Nanobody design against the response regulator PhoB

The starting design is a 122-residue nanobody that sits on helices and loops of PhoB, a phosphate regulon response regulator from the Patescibacteria group. Structures and binding effects here all come from computation, so they are plausible estimates and not measurements. Residues are numbered sequentially along each chain, without an antibody numbering scheme.

Target sequence: MTDTRFILVAEDDPVLKNLLGHTFAGKYQTLYASNGQEALDLFEANKPAAVLLDLMMPGVDGFAVIEGIRKRTDEYKGVPIIVVSNLGQQKDIDRAKTLGANEYLVKAEVSVEEIVAKIESVLQGTTPAV

Starting nanobody: QVQLVESGGGSVQPGESLRLSCQASGRISSNFAMAWYRQAPGKQRELVARIIASGRATYGDSAWGRFTISRDNTRNTVYLQMTSLNVEDTAVYYCNGDEIIPTGTYRFRVYWGRGTQVTVSS

Here is the predicted structure of the unmutated complex.
Amino acid sequence: MTDTRFILVAEDDPVLKNLLGHTFAGKYQTLYASNGQEALDLFEANKPAAVLLDLMMPGVDGFAVIEGIRKRTDEYKGVPIIVVSNLGQQKDIDRAKTLGANEYLVKAEVSVEEIVAKIESVLQGTTPAV
Amino acid sequence: QVQLVESGGGSVQPGESLRLSCQASGRISSNFAMAWYRQAPGKQRELVARIIASGRATYGDSAWGRFTISRDNTRNTVYLQMTSLNVEDTAVYYCNGDEIIPTGTYRFRVYWGRGTQVTVSS
Repeated sequence: MTDTRFILVAEDDPVLKNLLGHTFAGKYQTLYASNGQEALDLFEANKPAAVLLDLMMPGVDGFAVIEGIRKRTDEYKGVPIIVVSNLGQQKDIDRAKTLGANEYLVKAEVSVEEIVAKIESVLQGTTPAV
Repeated sequence: QVQLVESGGGSVQPGESLRLSCQASGRISSNFAMAWYRQAPGKQRELVARIIASGRATYGDSAWGRFTISRDNTRNTVYLQMTSLNVEDTAVYYCNGDEIIPTGTYRFRVYWGRGTQVTVSS
């Protein structure tokens, strides 16, 4: 346990959760939140090394989750946040990035493998090769 | 490959109800999720409600307590029962569907309907 970093996955899709769980088995521990409040609670309790966030969760607005993390006063304020969403309008992308998301991935434009690669890149402290 | 066709929109007075329907035509996967979004003039598209294949539903803030999403998997149809409508519910309502398909890589397939107009005015 102590050698394995947590990835917080705030995503409601059971297929995506299952794929991420299989991909990260033996590498990282995954925490699943089905709503924004649960995401913030799990973040506080476990201090994950990365957050994958769907903006369209029930309850607390996904934008509010980004803001809640970024207003912290400790080192976890700077955790990498990767947004994944069906919403691809520039205004949604800009708002998420302005609030502090590191990446915004539009579901229609990416594969699950690309999401996994982005998560792994931020966990290793490197950006994918230019 | 999959087409989403909305119906049931129209003009109503405040306090009235409408029921929207959306049928997915074509081959969909067993994990096909369906949703209703809406976009009022000058506003961003927002989630109204989403329902996954197992029937578990989630609701956006604008829908809470007034709208109910349901699905009929034998007809590949999702419904939105809207009650206690008010002027702020005036929007184009869009059906959305998504699924993850393992074709070489795992990819999302995301589908949008053309939308159906709901107008609430007195």

The binder's CDR3 lies across a hydrophobic patch formed by target Val15, Leu16, Leu19, Val112 and Ile115. CDR2 faces the target's acidic Asp12 and Asp13 and the nearby Pro14 and Pro58, while framework residues rest against target Met56, Leu87 and Lys91. Each step is made on, and compared with, the best design so far, called the current lead.

Step 1. Binder Asp98 in CDR3 changes to Glu. The aspartate hydrogen-bonds to target Asn86 and lies close to the like charge of target Asp13. Predicted affinity increases, and this becomes the current lead. Glu98 is still near Asp13, but it now packs against target Lys107 and forms a salt bridge with it. The extra methylene probably lets the carboxylate reach a positive partner, outweighing the loss of the Asn86 bond and of binder Val110's contact with that lysine.

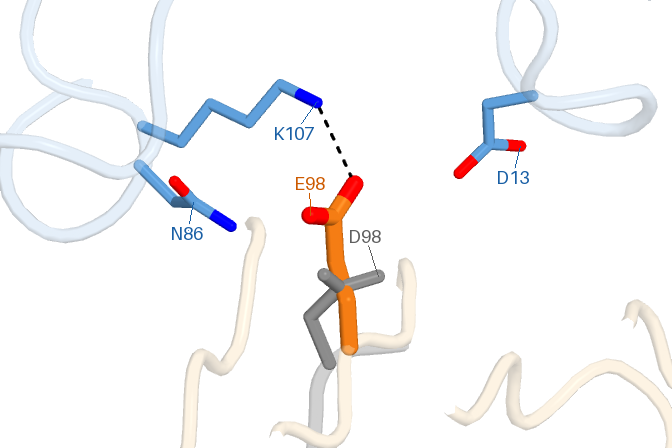
Asp98 to Glu beside target Asp13, Asn86 and Lys107, with the old side chain gray, the new one orange and target residues blue. In every panel, a dashed line is a polar contact in that particular model; the text goes by what most predictions agree on, which may be fewer bonds.

Step 2. Binder Tyr106 in CDR3 changes to Asp. The tyrosine packs against target Leu19, Val112 and Glu113, and its backbone hydrogen-bonds to the latter two. The result is a decrease in predicted affinity. Asp106 keeps the backbone pairing with Val112 and still touches Leu19, but loses Glu113. A small, charged group is probably a poor cover for hydrophobic side chains, especially next to a target acid.

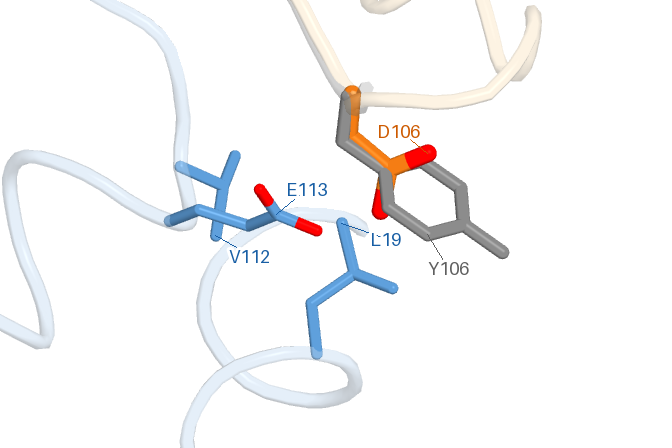
Tyr106 to Asp, with target Leu19, Val112 and Glu113.

Step 3. Binder Ile52 in CDR2 changes to Thr, and Phe108 in CDR3 to Tyr. The isoleucine rests on target Pro14, and the phenylalanine sits among target Leu16, Lys107, Val112 and Ile115. Together the changes decrease predicted affinity. Thr52 has no steady contact. Tyr108 gains a hydrogen bond to target Asp13 but leaves Leu16, as does binder Ile100. Lost hydrophobic packing may cost more than the new bond returns, though either change could be responsible.

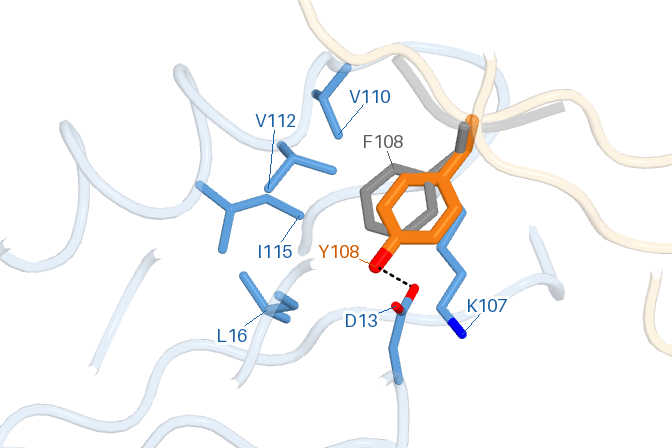
Phe108 to Tyr, with target Asp13, Leu16, Lys107, Val110, Val112 and Ile115.

Step 4. In the binder's CDR3, Ile100 and Tyr106 both change to Phe. Ile100 packs against target Val15, Leu16 and Val112, while Tyr106 lies along target Leu19, Val112 and Glu113. Predicted affinity decreases sharply, and the model finds no reliable placement for the nanobody. A rigid ring may not fit where the isoleucine sat, but this pair alone cannot separate that effect from the loss of the tyrosine hydroxyl.

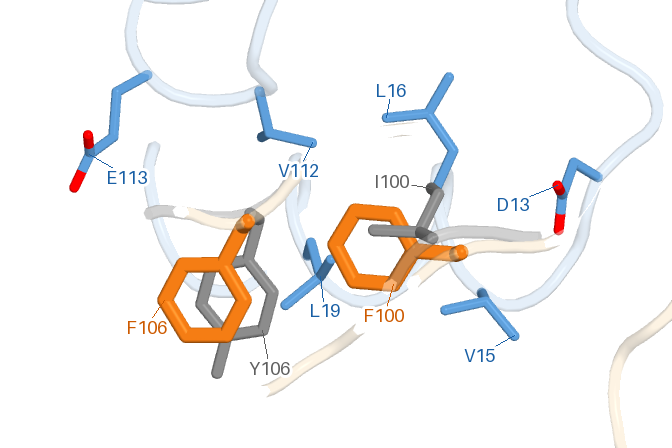
Ile100 to Phe and Tyr106 to Phe, with target Asp13, Val15, Leu16, Leu19, Val112 and Glu113.

Step 5. Binder Ile52, which touches target Pro14, changes to Phe, and Ile100, on target Val15, Leu16 and Val112, changes to Trp. Here too there is a large decrease in predicted affinity, with the binding geometry left uncertain. This step and the previous one share an aromatic residue at binder position 100, which suggests crowding there, although neither tests it alone.

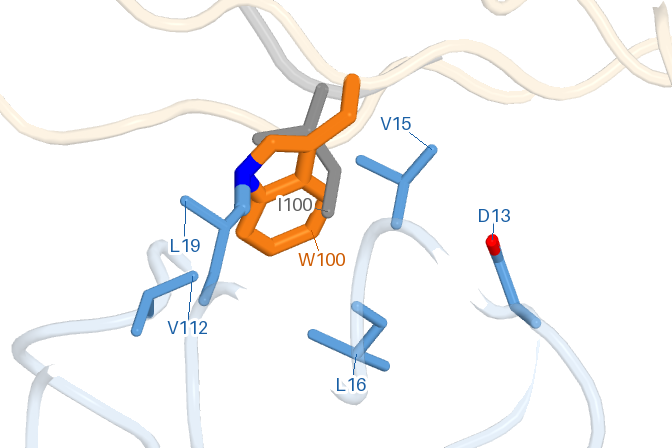
Ile100 to Trp, with target Asp13, Val15, Leu16, Leu19 and Val112.

Step 6. Binder Phe108 changes to Ile, replacing the ring that contacts target Leu16, Lys107, Val112 and Ile115. Predicted affinity decreases. Ile108 keeps those partners except Ile115. The shorter, branched side chain probably fills the site less completely, so hydrophobic character alone seems insufficient.

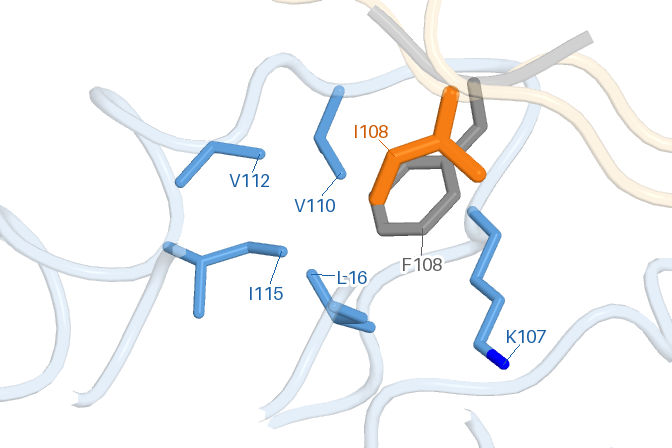
Phe108 to Ile, with target Leu16, Lys107, Val110, Val112 and Ile115.

Step 7. The same binder residue, Phe108, set between target Lys107 and the hydrophobic patch, changes to Leu. The decrease in predicted affinity is large, and no dependable complex emerges. This fits a preference for the flat phenyl ring, but the contacts do not explain why leucine fares so much worse than isoleucine.

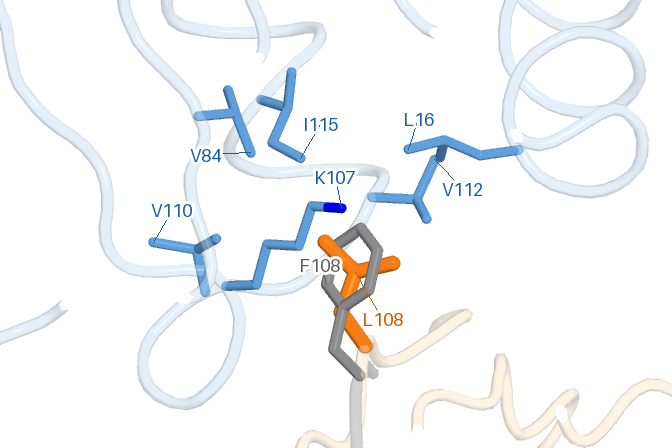
Phe108 to Leu, with target Leu16, Val84, Lys107, Val110, Val112 and Ile115.

Step 8. Binder Arg50 in CDR2 changes to Lys. In the current lead, the arginine forms a salt bridge with target Asp54. Predicted affinity is essentially unchanged, and the lead keeps Arg50. The lysine pairs with target Asp12 instead. With several acids close together, a positive charge seems to matter more than which partner it takes.

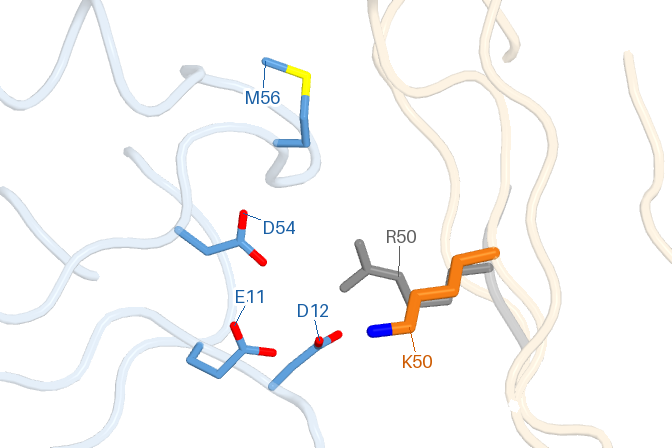
Arg50 to Lys, with target Glu11, Asp12, Asp54 and Met56.

Step 9. Binder Glu98 changes to Gly, removing the side chain that bridges to target Lys107 and lies near target Asp13. Predicted affinity decreases steeply, and the nanobody cannot be placed with confidence. Any relief from charge repulsion is apparently outweighed by losing the salt bridge. Glycine may also loosen the base of CDR3.

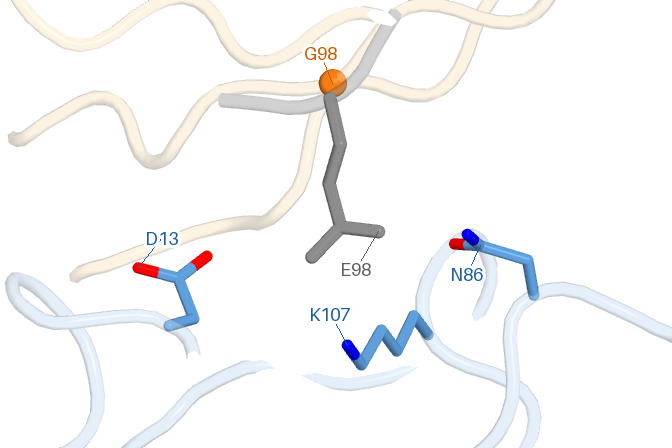
Glu98 to Gly, with target Asp13, Asn86 and Lys107.

Step 10. Binder Thr58, which packs against target Pro58 from CDR2, changes to Phe. This decreases predicted affinity. The ring touches the same proline and gains no new partner, while binder Arg56 loses its salt bridge to target Asp12. The added bulk may disturb how CDR2 meets the acidic loop.

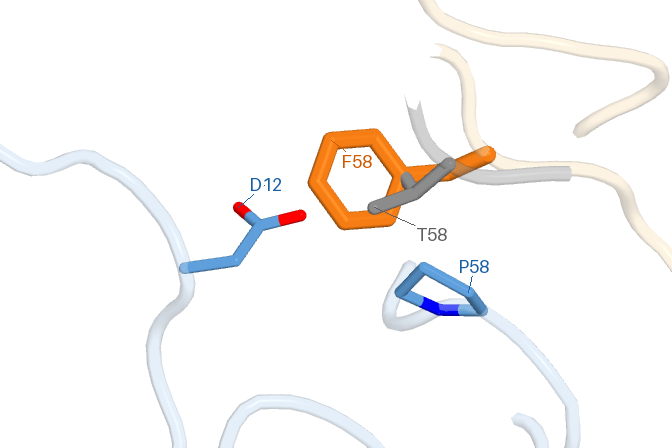
Thr58 to Phe, with target Asp12 and Pro58.

Step 11. Binder Ile52 changes to Arg and Thr58 to Ser. The old residues rest on target Pro14 and Pro58, respectively. Predicted affinity increases, and both changes join Glu98 in the current lead. Arg52 forms salt bridges with target Glu11, Asp12 and Asp13, and Ser58 stays on Pro58. Binder Tyr59 gains a backbone hydrogen bond with target Gly59, although binder Phe108 slips off target Leu16 and Val112. Matching the acidic loop with a positive charge is a plausible reason for the gain, but the serine's share is unknown.

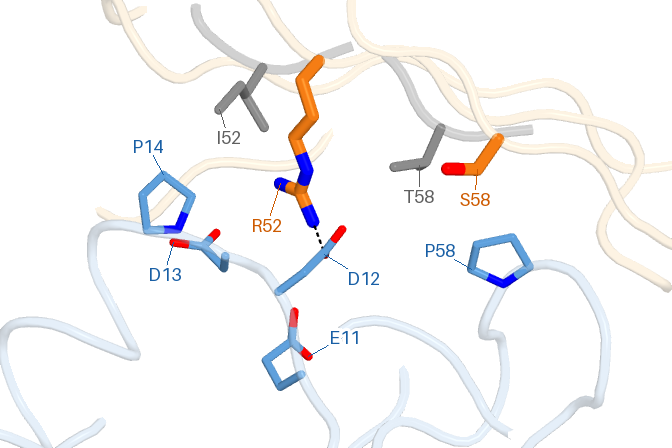
Ile52 to Arg and Thr58 to Ser, with target Glu11, Asp12, Asp13, Pro14 and Pro58.

Step 12. In the binder's CDR3, Asn96 changes to Trp and Phe108 to Gly. The asparagine only grazes target Asn86, and the phenylalanine now packs against target Lys107 and Ile115. A large decrease in predicted affinity follows, with no trustworthy binding arrangement. Removing the ring probably leaves a gap, and the bulky tryptophan may add a clash of its own.

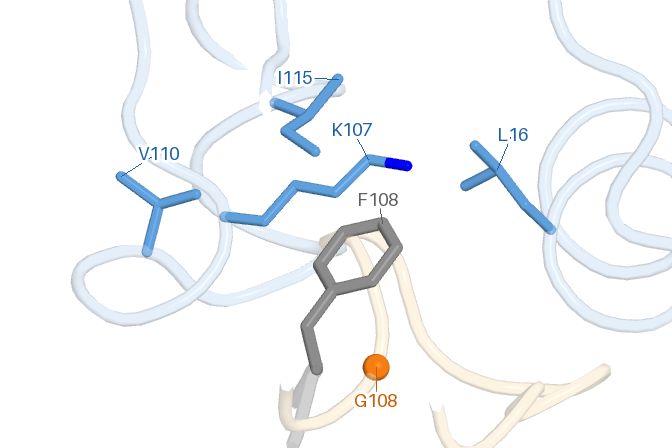
Phe108 to Gly, laid onto the earlier design's pose, with target Leu16, Lys107, Val110 and Ile115.

Step 13. Binder Ile100 changes to Leu and Tyr106 to Phe. Ile100 touches target Asp13, Val15, Leu16 and Val112. Tyr106 packs against target Leu19 and Val112, with backbone bonds to Val112 and Glu113. Predicted affinity holds about steady, and neither change is kept. Leu100 retains the hydrophobic partners. Phe106 adds target Val15 and keeps the Val112 backbone pairing, though not the Glu113 bond. The hydroxyl appears dispensable, which points toward Phe100 as the difficulty in step 4, although the lead has changed since then.

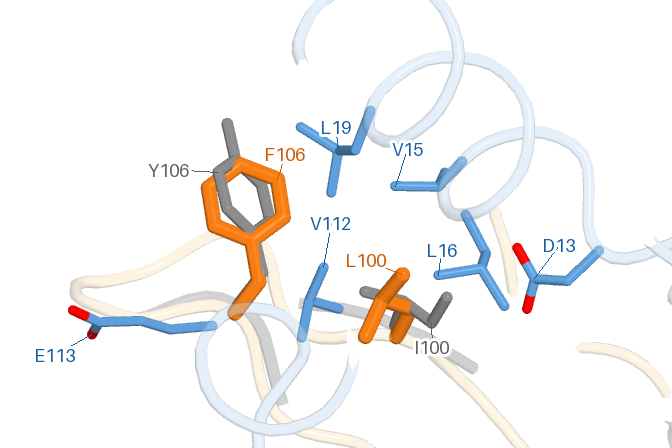
Ile100 to Leu and Tyr106 to Phe, with target Asp13, Val15, Leu16, Leu19, Val112 and Glu113.

Step 14. Binder Arg107 and Phe108 in CDR3 both change to Lys. The arginine lies against target Ser111, and the phenylalanine against target Lys107 and Ile115. Predicted affinity decreases greatly, and the modelled complex is unreliable. Lys108 would bring a positive charge into a hydrophobic site beside the target's own lysine. That seems the likelier cause, but the changes are not tested separately.

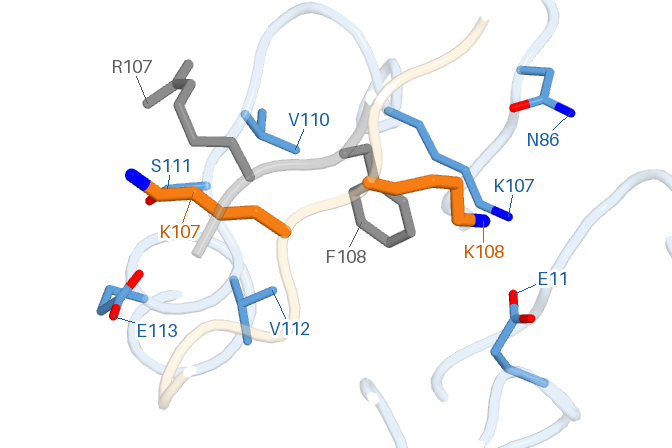
Arg107 to Lys and Phe108 to Lys, laid onto the earlier design's pose, with target Glu11, Asn86, Lys107, Val110, Ser111, Val112 and Glu113.

Step 15. Binder Arg52 changes to Phe and Asn96 to His. The arginine bridges to target Glu11, Asp12 and Asp13, while the asparagine hardly reaches target Asn86. For this pair, predicted affinity decreases. Phe52 packs against target Asp12, Asp13 and Pro14, and His96 hydrogen-bonds to Asn86, but the backbone bond from binder Tyr59 to target Gly59 disappears. The new contacts probably cannot replace the lost salt bridges. Phe52 is at least compatible with a defined complex here, which casts more suspicion on Trp100 in step 5.

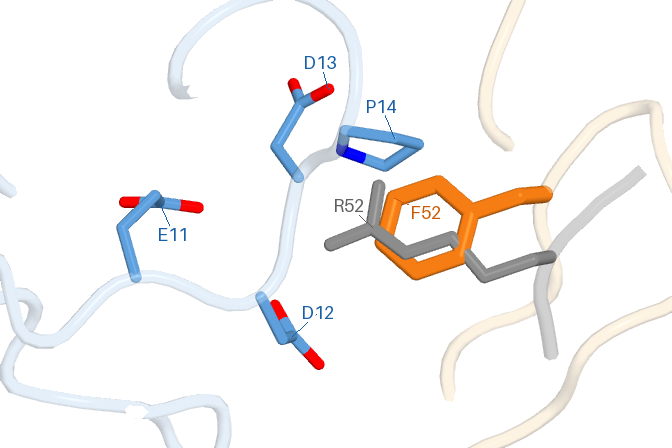
Arg52 to Phe, with target Glu11, Asp12, Asp13 and Pro14.

Step 16. Binder Val110 in CDR3, which packs against target Asn86 and Ala108, changes to Ile. Predicted affinity increases, and the change is kept. Ile110 holds both contacts and also reaches target Lys107. Binder Tyr37 gains a hydrogen bond to Asn86 as binder Glu98 loses one. Binder Phe108 regains target Val112, and binder Arg50 leaves target Asp54. The added carbon probably fills a small space beside the lysine's hydrocarbon stem.

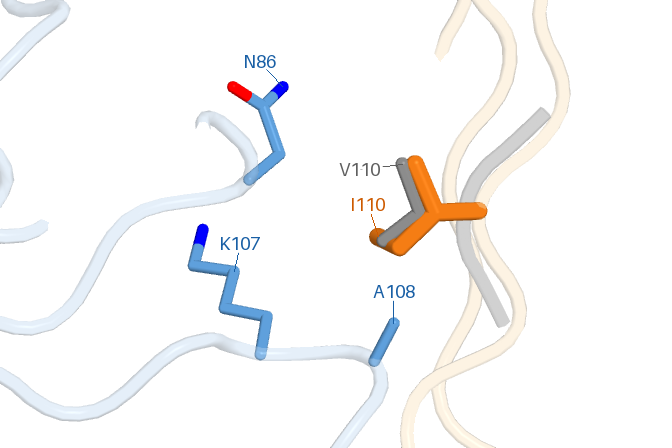
Val110 to Ile, with target Asn86, Lys107 and Ala108.

This last lead is the best design overall, carrying Ile52 to Arg, Thr58 to Ser, Asp98 to Glu and Val110 to Ile. Its predicted affinity is far higher than the starting design's, and its interface is modelled with confidence.

Final nanobody: QVQLVESGGGSVQPGESLRLSCQASGRISSNFAMAWYRQAPGKQRELVARIRASGRASYGDSAWGRFTISRDNTRNTVYLQMTSLNVEDTAVYYCNGEEIIPTGTYRFRIYWGRGTQVTVSS

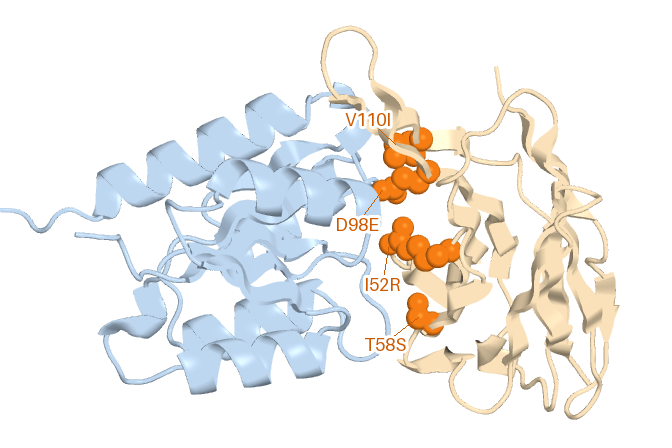
The whole final complex, with the target pale blue, the binder pale orange and the side chains that differ from the start as orange spheres.

Against this target, the predictions favor positive charge facing the acidic loop around Asp12 and Asp13, supplied by binder Arg50, Arg52 and Arg56, with lysine tolerated at 50. They favor a small residue, serine or threonine, at binder position 58. Around target Lys107, they favor binder Glu98 for the salt bridge and Ile110 for packing.

On the target's hydrophobic patch, the preferred binder residues are isoleucine or leucine at 100, tyrosine or phenylalanine at 106 with its backbone paired to target Val112, and phenylalanine at 108. Every variant that replaces Phe108 has lower predicted affinity. The predictions also argue against an acid at binder position 106, glycine at 98 and a bulky ring at 58, and, on the evidence of paired changes only, against aromatics at 100 and giving up the charge at 52.